# Side-chain swaps in a nanobody against Mytilus RidA

## Starting design

The starting design is a 116-residue nanobody (VHH), modelled against loops of RidA from Mytilus.

Target sequence: MRSVLAVLILACTVQANNHYQSRKSKTPWWRHKPPCIPVTKRIIETDKAPIFNLPFSQAVLAGNTLYLSGQLGIDPVTLKLVPGGIIPETEQIFKNVGAVLEAAGGSMKDVVKVTAFLTDLTEYSSFNAVYMKFFPKKFPARSSCQVVAISQGAQLEIDVIAVIDKC

Starting nanobody: EVQLVESGGGLVQAGGSLGLSCSASGLDVSIYINGWYRQAPGKQREFVARIYESGRTFYADTVKGRFTISRDNAKNTVYLQMNSLKPEDTAVYYCSSLLGMGEEYWGQGTLVTVSS

Computed backbone of the complex, before any changes:
């Protein structure tokens, strides 16, 4: 195999190599830096999630990575915090997150990171019970911590990162 | 002192048109989210329309294509033009002004009656 195939391979590689040498760097192909591919950034906005006149977007899509602004349990129609504490707030938060994901062409399955800010960690198990309805398996990465206060007296704020896989 | 005063309510025939005004004092409508809500007898107050500082508008599905919210910053006034009125549009109409996630101000309301 090596003696006859090596002669044919050498003849082909010499001819192919001569065609490409004027275009190719001296760097081996496996060390060649890929060409710069611009990353598009797109502002995501939907009226199915709360819109305020504040200096932030609901989300920014950079390439395939979606960065959502922190979400509160605010009704997108009334612009008010839903009553009833952590349980209804969690439900409304993930409705709002779901709407923003849909506007970007994704869904809850595309979420890779969740950051949860709670004003009271004694509510943690109530929060988790609702959370598992939206993430029943293959959980995203998560950080949680207690904070002093959240806008509108909310008990919960959720920050989300998603990766939108178009395949 | 902040005051929002609605005017232009009244009786109108079905299919008719009516224009509401909300005159503001003590705030600048150009930097607020300005909205209209309505409350029919025995019902909860419901959202009708809002206009953002950017001029972007948002409407309840029940009024899309029939109602238009607008704003005149020089007169410090917000408007609701209501066309193709239906009996189910009968309600007390309230204007509101909201700054970010901060305080919200309400008018006293103006009655709109749409007769069949």
């Amino acid at each position: 195999m090596r003696s006859v195939l090596a002669v044919l391979i050498l003849a082909c590689t010499v001819q192919a190599n001569n065609h490409y040498q004027s275009r190719k760097s001296k760097t081996p192909w496996w060390r060649h830096k890929p060409p710069c591919i611009p990353v598009t950034k797109r502002i995501i906005e939907t009226d199915k999630a709360p819109i305020f006149n504040l200096p932030f977007s609901q989300a920014v899509l950079a390439g395939n990575t979606l960065y959502l602004s922190g979400q509160l349990g605010i009704d997108p129609v009334t612009l008010k915090l839903v009553p009833g504490g952590i349980i209804p707030e969690t439900e409304q938060i993930f409705k709002n997150v779901g709407a923003v994901l849909e506007a970007a062409g994704g869904s809850m399955k595309d979420v890779v990171k969740v950051t949860a800010f709670l004003t009271d960690l004694t509510e943690y198990s109530s929060f988790n019970a609702v959370y598992m309805k939206f993430f029943p398996k293959k959980f995203p990465a998560r950080s949680s911590c207690q904070v002093v206060a959240i806008s509108q007296g909310a008990q919960l704020e959720i920050d989300v990162i998603a990766v939108i896989d178009k395949c | 002192e902040v005051q929002l005063v609605e005017s232009g309510g009244g009786l109108v025939q079905a299919g008719g048109s009516l224009g509401l005004s909300c005159s503001a004092s003590g705030l600048d409508v150009s930097i607020y989210i300005n909205g209209w809500y309505r409350q029919a007898p025995g019902k909860q107050r419901e959202f009708v329309a809002r206009i953002y500082e950017s001029g972007r508008t948002f409407y309840a599905d029940t009024v899309k294509g029939r109602f238009t919210i607008s704003r005149d910053n020089a007169k410090n006034t917000v408007y609701l033009q209501m066309n193709s009125l239906k009996p189910e549009d009968t309600a007390v109409y309230y204007c509101s002004s909201l700054l970010g996630m901060g305080e919200e101000y309400w008018g006293q309301g103006t009655l709109v009656t749409v007769s069949s």

Numbering is sequential along each chain, rather than by an antibody scheme, and residues belong to the nanobody unless assigned to the target. Every structure and binding outcome here comes from computation, not measurement.

CDR1 and CDR3 meet target F52, N53 and L54, with the backbones of I31 and G100 hydrogen-bonding to target N53. F47, R50 and L98 lie against target V77 and L79. Salt bridges join R56 to target E45 and E104 to target K80.

Each candidate is built from and compared with the template, the best design so far.

## Y32F/R50I/G100S

Y32 in CDR1 grazes target N53, to which the G100 backbone hydrogen-bonds. R50 in CDR2 bonds to the backbone of target V77 and rests on target L79. Predicted binding is sharply reduced, and no reliable complex emerges. Isoleucine cannot supply arginine's hydrogen bond, and serine may crowd position 100, but the effects cannot be separated.

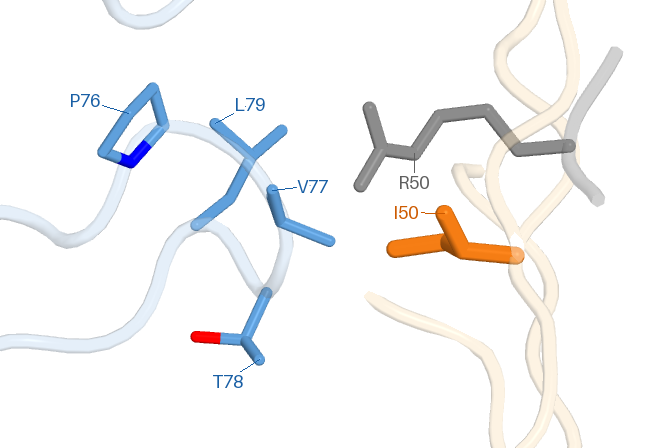
R50I beside target P76, V77, T78 and L79, with the old side chain gray, the new one orange and the target blue. These views use one predicted model apiece and draw its polar contacts as dashes; some don't hold up in repeat predictions, and the text doesn't count them.

## G100R

G100 in CDR3 contacts target N53 through its backbone. The predicted effect is strongly negative, leaving the nanobody's placement uncertain. This turn may lack room for a side chain, or need backbone angles that favor glycine.

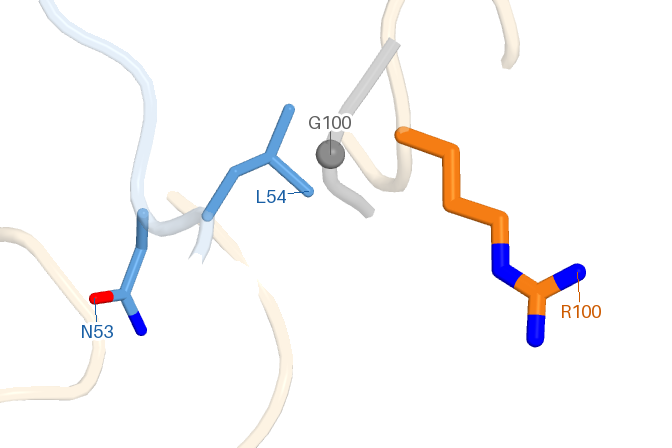
G100R with target N53 and L54.

## L99W

L99 in CDR3 makes only marginal contact with target N53. Predicted binding is improved, and this candidate becomes the template. W99 lies against N53, while M101 gains contact with target F56 and a backbone hydrogen bond to target Q152. The broad indole ring probably covers the asparagine better and steadies the loop.

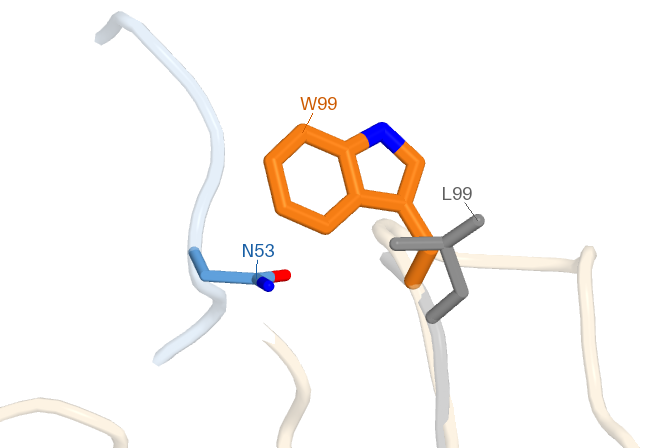
L99W with target N53.

## M101Y

M101 in CDR3 sits among target F52, L54, F56 and S151, with its backbone bonded to target Q152. Predicted binding is essentially unchanged, so the template keeps methionine. Tyrosine preserves the bond and trades target F56 for side-chain contact with target L72, I74 and Q152. The two residues seem to fill this largely hydrophobic pocket comparably well.

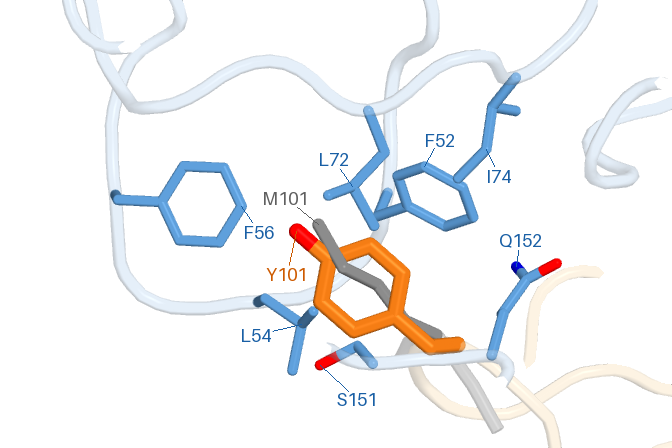
M101Y among target F52, L54, F56, L72, I74, S151 and Q152.

## D28T/F58H/W99L

D28 in CDR1 has no consistent target contact, F58 in CDR2 leans on target D47, and W99 covers target N53. The candidate scores below the template in predicted binding. T28 stays unengaged, H58 only brushes D47, L99 has no stable partner, and M101 loses target F56. Undoing L99W plausibly contributes, although the other swaps may too.

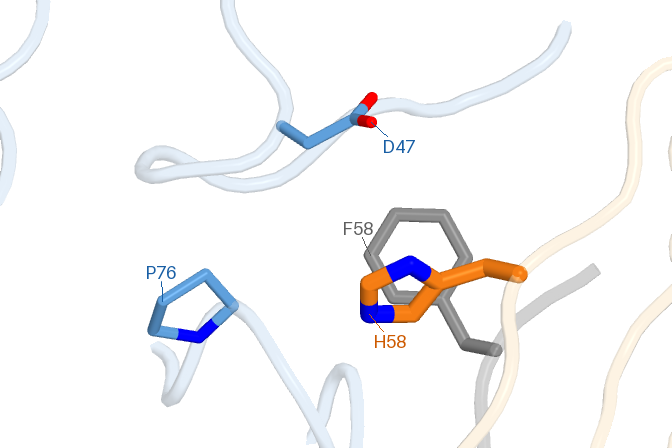
F58H near target D47 and P76.

## S54R

S54 in CDR2 makes no lasting contact with the target. The predicted effect is neutral, and the swap is not kept. R54 forms a salt bridge with target E45, which already pairs with R56 in the starting design. An extra exposed ion pair may barely repay the cost of displacing water.

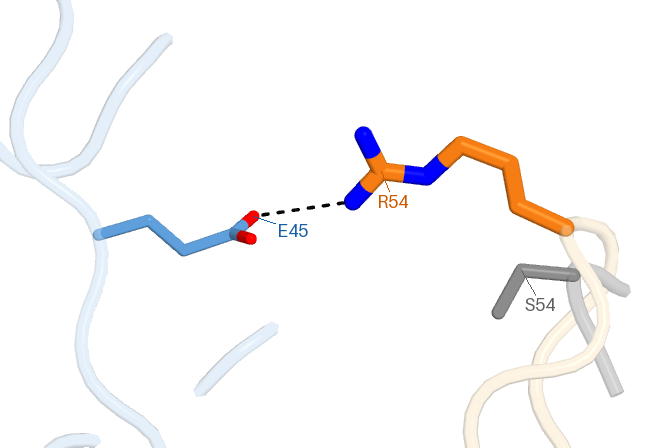
S54R with target E45.

## Y52L/E53K/M101V

In CDR2, Y52 rests on target I51 and hydrogen-bonds to its backbone, while E53 touches target N53. M101 occupies the pocket beside target F52. These swaps are expected to reduce affinity greatly, and no dependable binding mode is found. Loss of the tyrosine hydroxyl, charge reversal and valine's short reach could each contribute.

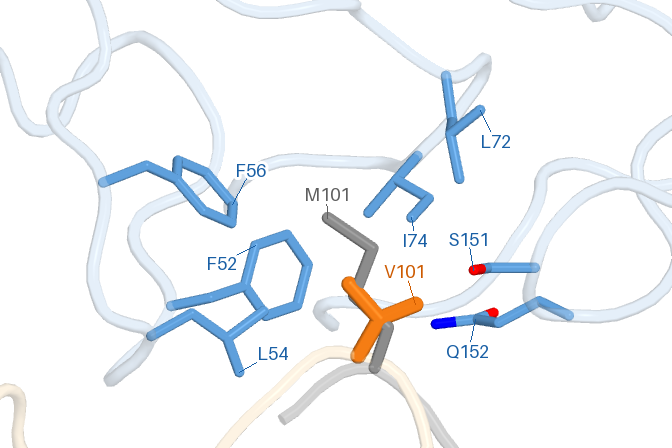
M101V among target F52, L54, F56, L72, I74, S151 and Q152.

## F58L/M101Y/E104Y

F58 contacts target D47, M101 fills the pocket, and E104 in CDR3 pairs with target K80. Together the swaps are expected to enhance affinity, and all three enter the template.

L58 still touches target D47, and Y101 reaches target L72 and I74, though without the backbone bond to target Q152. Y104 lies along target K80 and hydrogen-bonds to the backbone of target T78. K80 also gains a hydrogen bond from the G102 backbone and a salt bridge with E103. R56 settles against target E45, while Y52 loses its bond to target I51. Since M101Y alone was neutral, the gain probably involves the other swaps, perhaps through the richer network around K80.

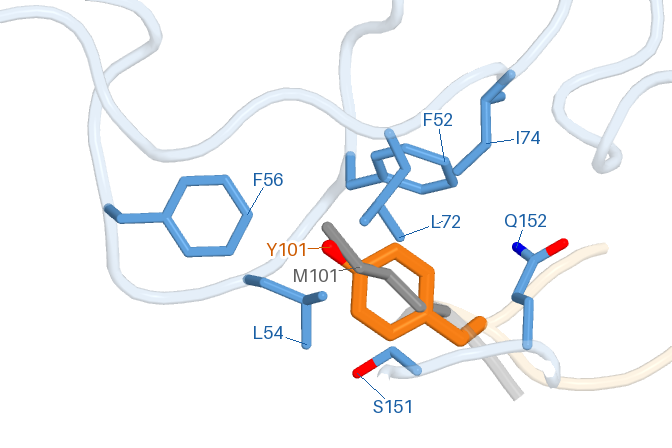
M101Y with target F52, L54, F56, L72, I74, S151 and Q152.

## R50Y

R50 now hydrogen-bonds to the backbones of target P76 and V77 and lies against target L79. In predicted binding the candidate scores far below the template, with no credible docked arrangement. Arginine's flexible chain and multiple donors probably suit these backbone carbonyls in a way that a rigid tyrosine cannot.

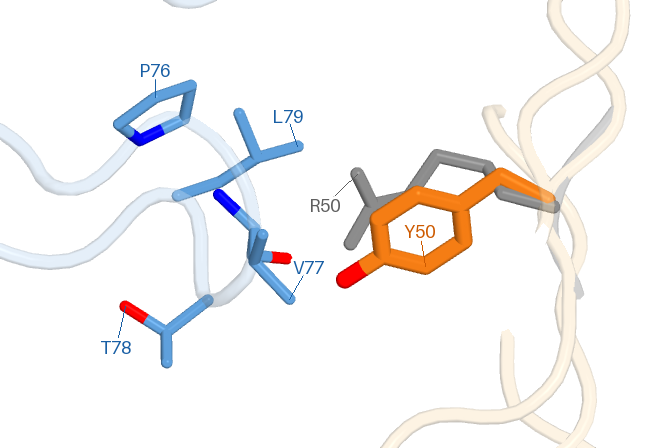
R50Y laid onto the template's pose, beside target P76, V77, T78 and L79.

## T57K/W99Y/Y101S

T57 in CDR2 skims target D47, W99 covers target N53, and Y101 spans the pocket. Predicted binding is greatly reduced. K57 finds no regular partner, and Y99 stays on N53. S101 hydrogen-bonds to target S151 but gives up target L54, L72 and I74. Y52 and R56 gain contacts with target I51, while I33 loses target L79 and R50 its bond to target P76. An underfilled pocket is a likely contributor.

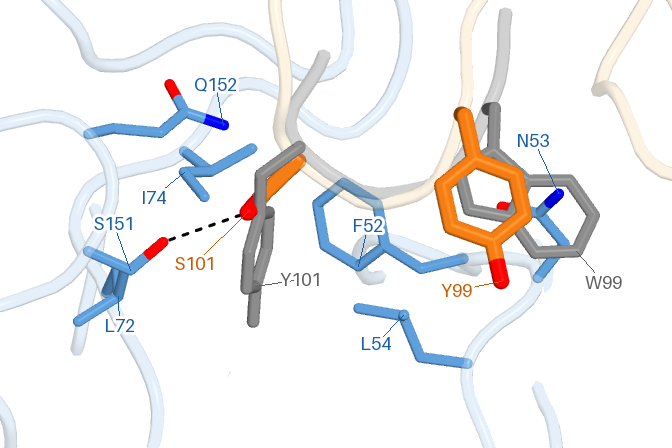
Y101S and W99Y with target F52, N53, L54, L72, I74, S151 and Q152.

## Y32F

Y32 sits at the fringe of target N53. Predicted binding is about the same, and tyrosine is retained. F32 touches N53 just as lightly, so the hydroxyl appears dispensable. This points to R50I or G100S as the likelier source of the loss with Y32F/R50I/G100S.

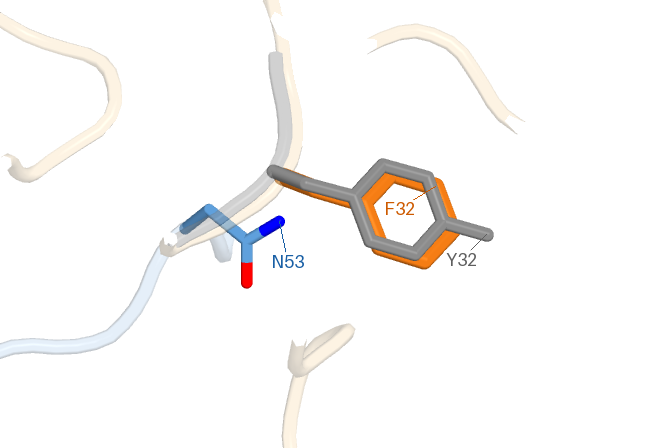
Y32F with target N53.

## E53H

E53 lies against target N53. The predicted effect is positive, and H53 joins the template. Histidine keeps that contact, and Y101 regains its backbone bond to target Q152. A flat, mostly uncharged ring may suit the asparagine amide better than a carboxylate does, though the contacts leave the reason open.

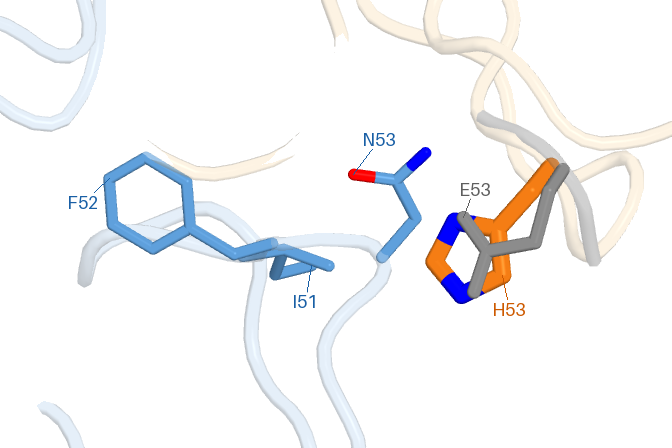
E53H beside target I51, F52 and N53.

## W99T

W99 presents its ring to target N53. The swap is expected to reduce affinity severely, and the complex cannot be modelled with confidence. Threonine is probably too small to cover N53, consistent with leucine's poor contact there.

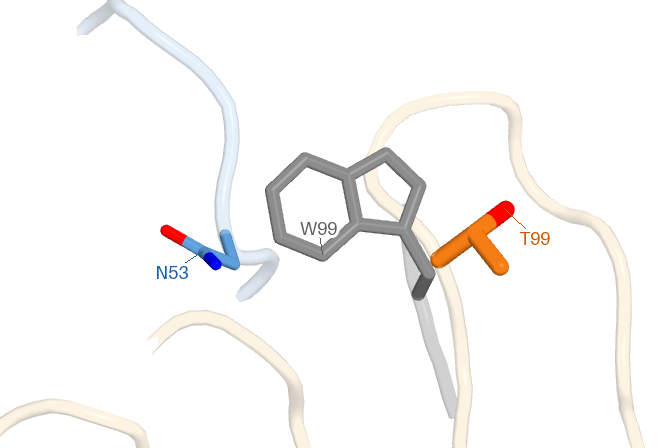
W99T with target N53.

## G100V

The G100 backbone remains bonded to target N53. Predicted binding is heavily reduced, with no well-defined placement on the target. Valine and arginine differ widely yet give the same result, suggesting that the absence of a side chain is what matters.

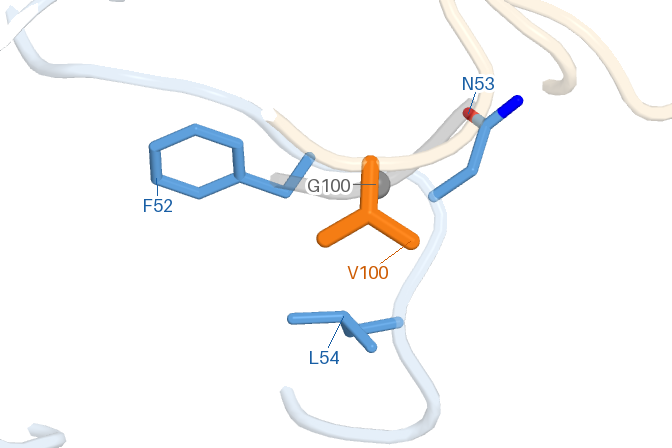
G100V beside target F52, N53 and L54.

## Y101I

Y101 contacts target F52, L54, I74, S151 and Q152. The candidate's predicted binding falls far below the template's. I101 keeps the backbone bond to Q152 but misses I74 and S151. Elsewhere, I33 loses target L79 and R50 its bond to target P76. Hydrophobicity alone seems insufficient, as branched isoleucine lacks the reach of methionine or tyrosine.

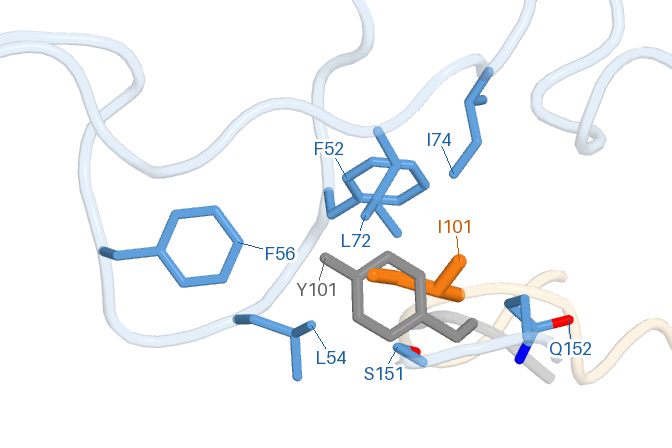
Y101I among target F52, L54, F56, L72, I74, S151 and Q152.

## L58S/G100F/Y104K

L58 touches target D47, G100 bonds to target N53, and Y104 engages target T78 and K80. The predicted effect is steeply negative, and no trustworthy pose results. Replacing G100 could suffice, given the single swaps there. Lysine may also repel target K80, and serine offers D47 less surface.

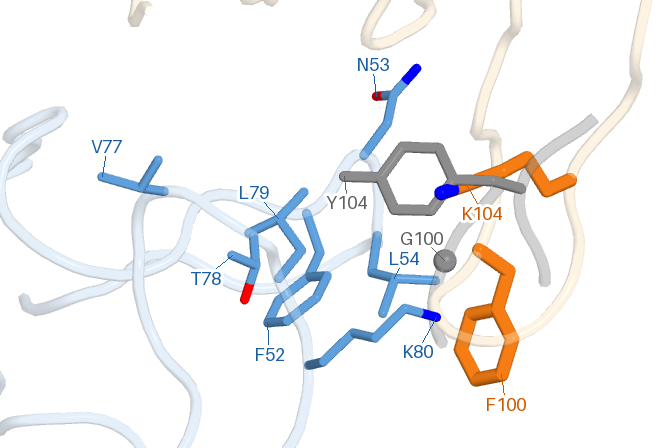
G100F and Y104K with target F52, N53, L54, V77, T78, L79 and K80.

## H53Q/W99F/Y101L

H53 and W99 both touch target N53, and Y101 extends to target I74 and S151. A large reduction in affinity is expected. Q53 and F99 stay on N53, whereas L101 loses I74, S151 and the backbone bond to target Q152. The resemblance to Y101I suggests incomplete pocket filling, although no swap is isolated.

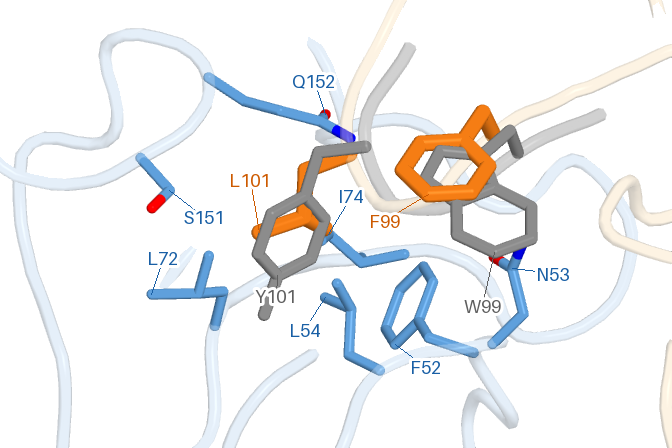
Y101L and W99F with target F52, N53, L54, L72, I74, S151 and Q152.

## R56N/G102E/Y104D

R56 in CDR2 forms salt bridges with target E45 and D47. The G102 backbone bonds to target K80, and Y104 engages target T78 and K80. The candidate scores far below the template in predicted binding.

N56 scarcely reaches target E45, and E102 has no persistent contact. D104 pairs with target K80, and L98 gains target F52, but I33 loses target L79, and the bonds from R50 to target P76 and Y101 to target Q152 disappear. The new ion pair apparently cannot offset losses across the interface.

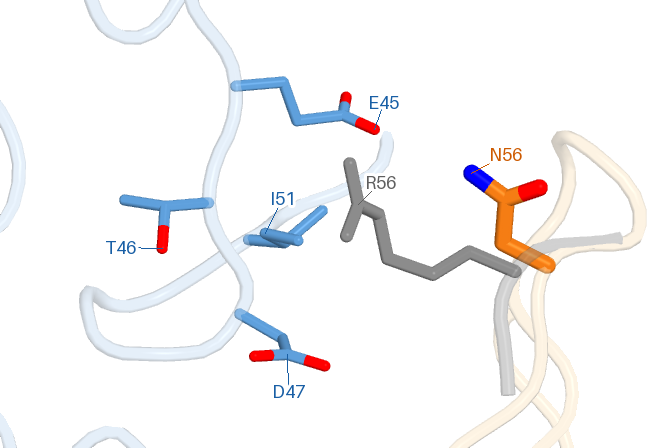
R56N near target E45, T46, D47 and I51.

## Final design and what the target favors

The best design carries E53H/F58L/L99W/M101Y/E104Y. Its interface is modelled with confidence, and its predicted binding is greatly improved over the start.

Final nanobody: EVQLVESGGGLVQAGGSLGLSCSASGLDVSIYINGWYRQAPGKQREFVARIYHSGRTLYADTVKGRFTISRDNAKNTVYLQMNSLKPEDTAVYYCSSLWGYGEYYWGQGTLVTVSS

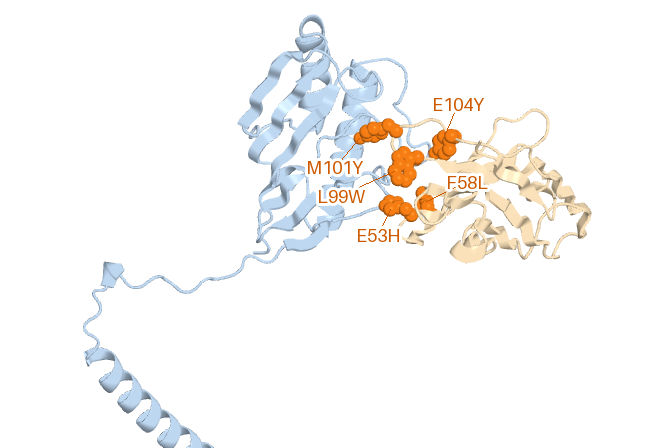
The final complex, with the target pale blue, the nanobody pale orange and the side chains that differ from the start as orange spheres.

Around target N53, the predictions favor a broad tryptophan at 99, glycine at 100 and histidine over glutamate at 53. The pocket beside target F52 and L54 calls for a far-reaching, largely hydrophobic residue at 101, such as tyrosine or methionine. The backbone of target P76 and V77 favors arginine at 50.

With less certainty, since they were varied only in combinations, the predictions support R56 facing target E45 and D47, L58 against D47, and G102 and Y104 at target K80. They argue against any side chain at 100, small or branched aliphatic residues at 99 and 101, and replacing R50. An added salt bridge, as with S54R, does not by itself guarantee better predicted binding.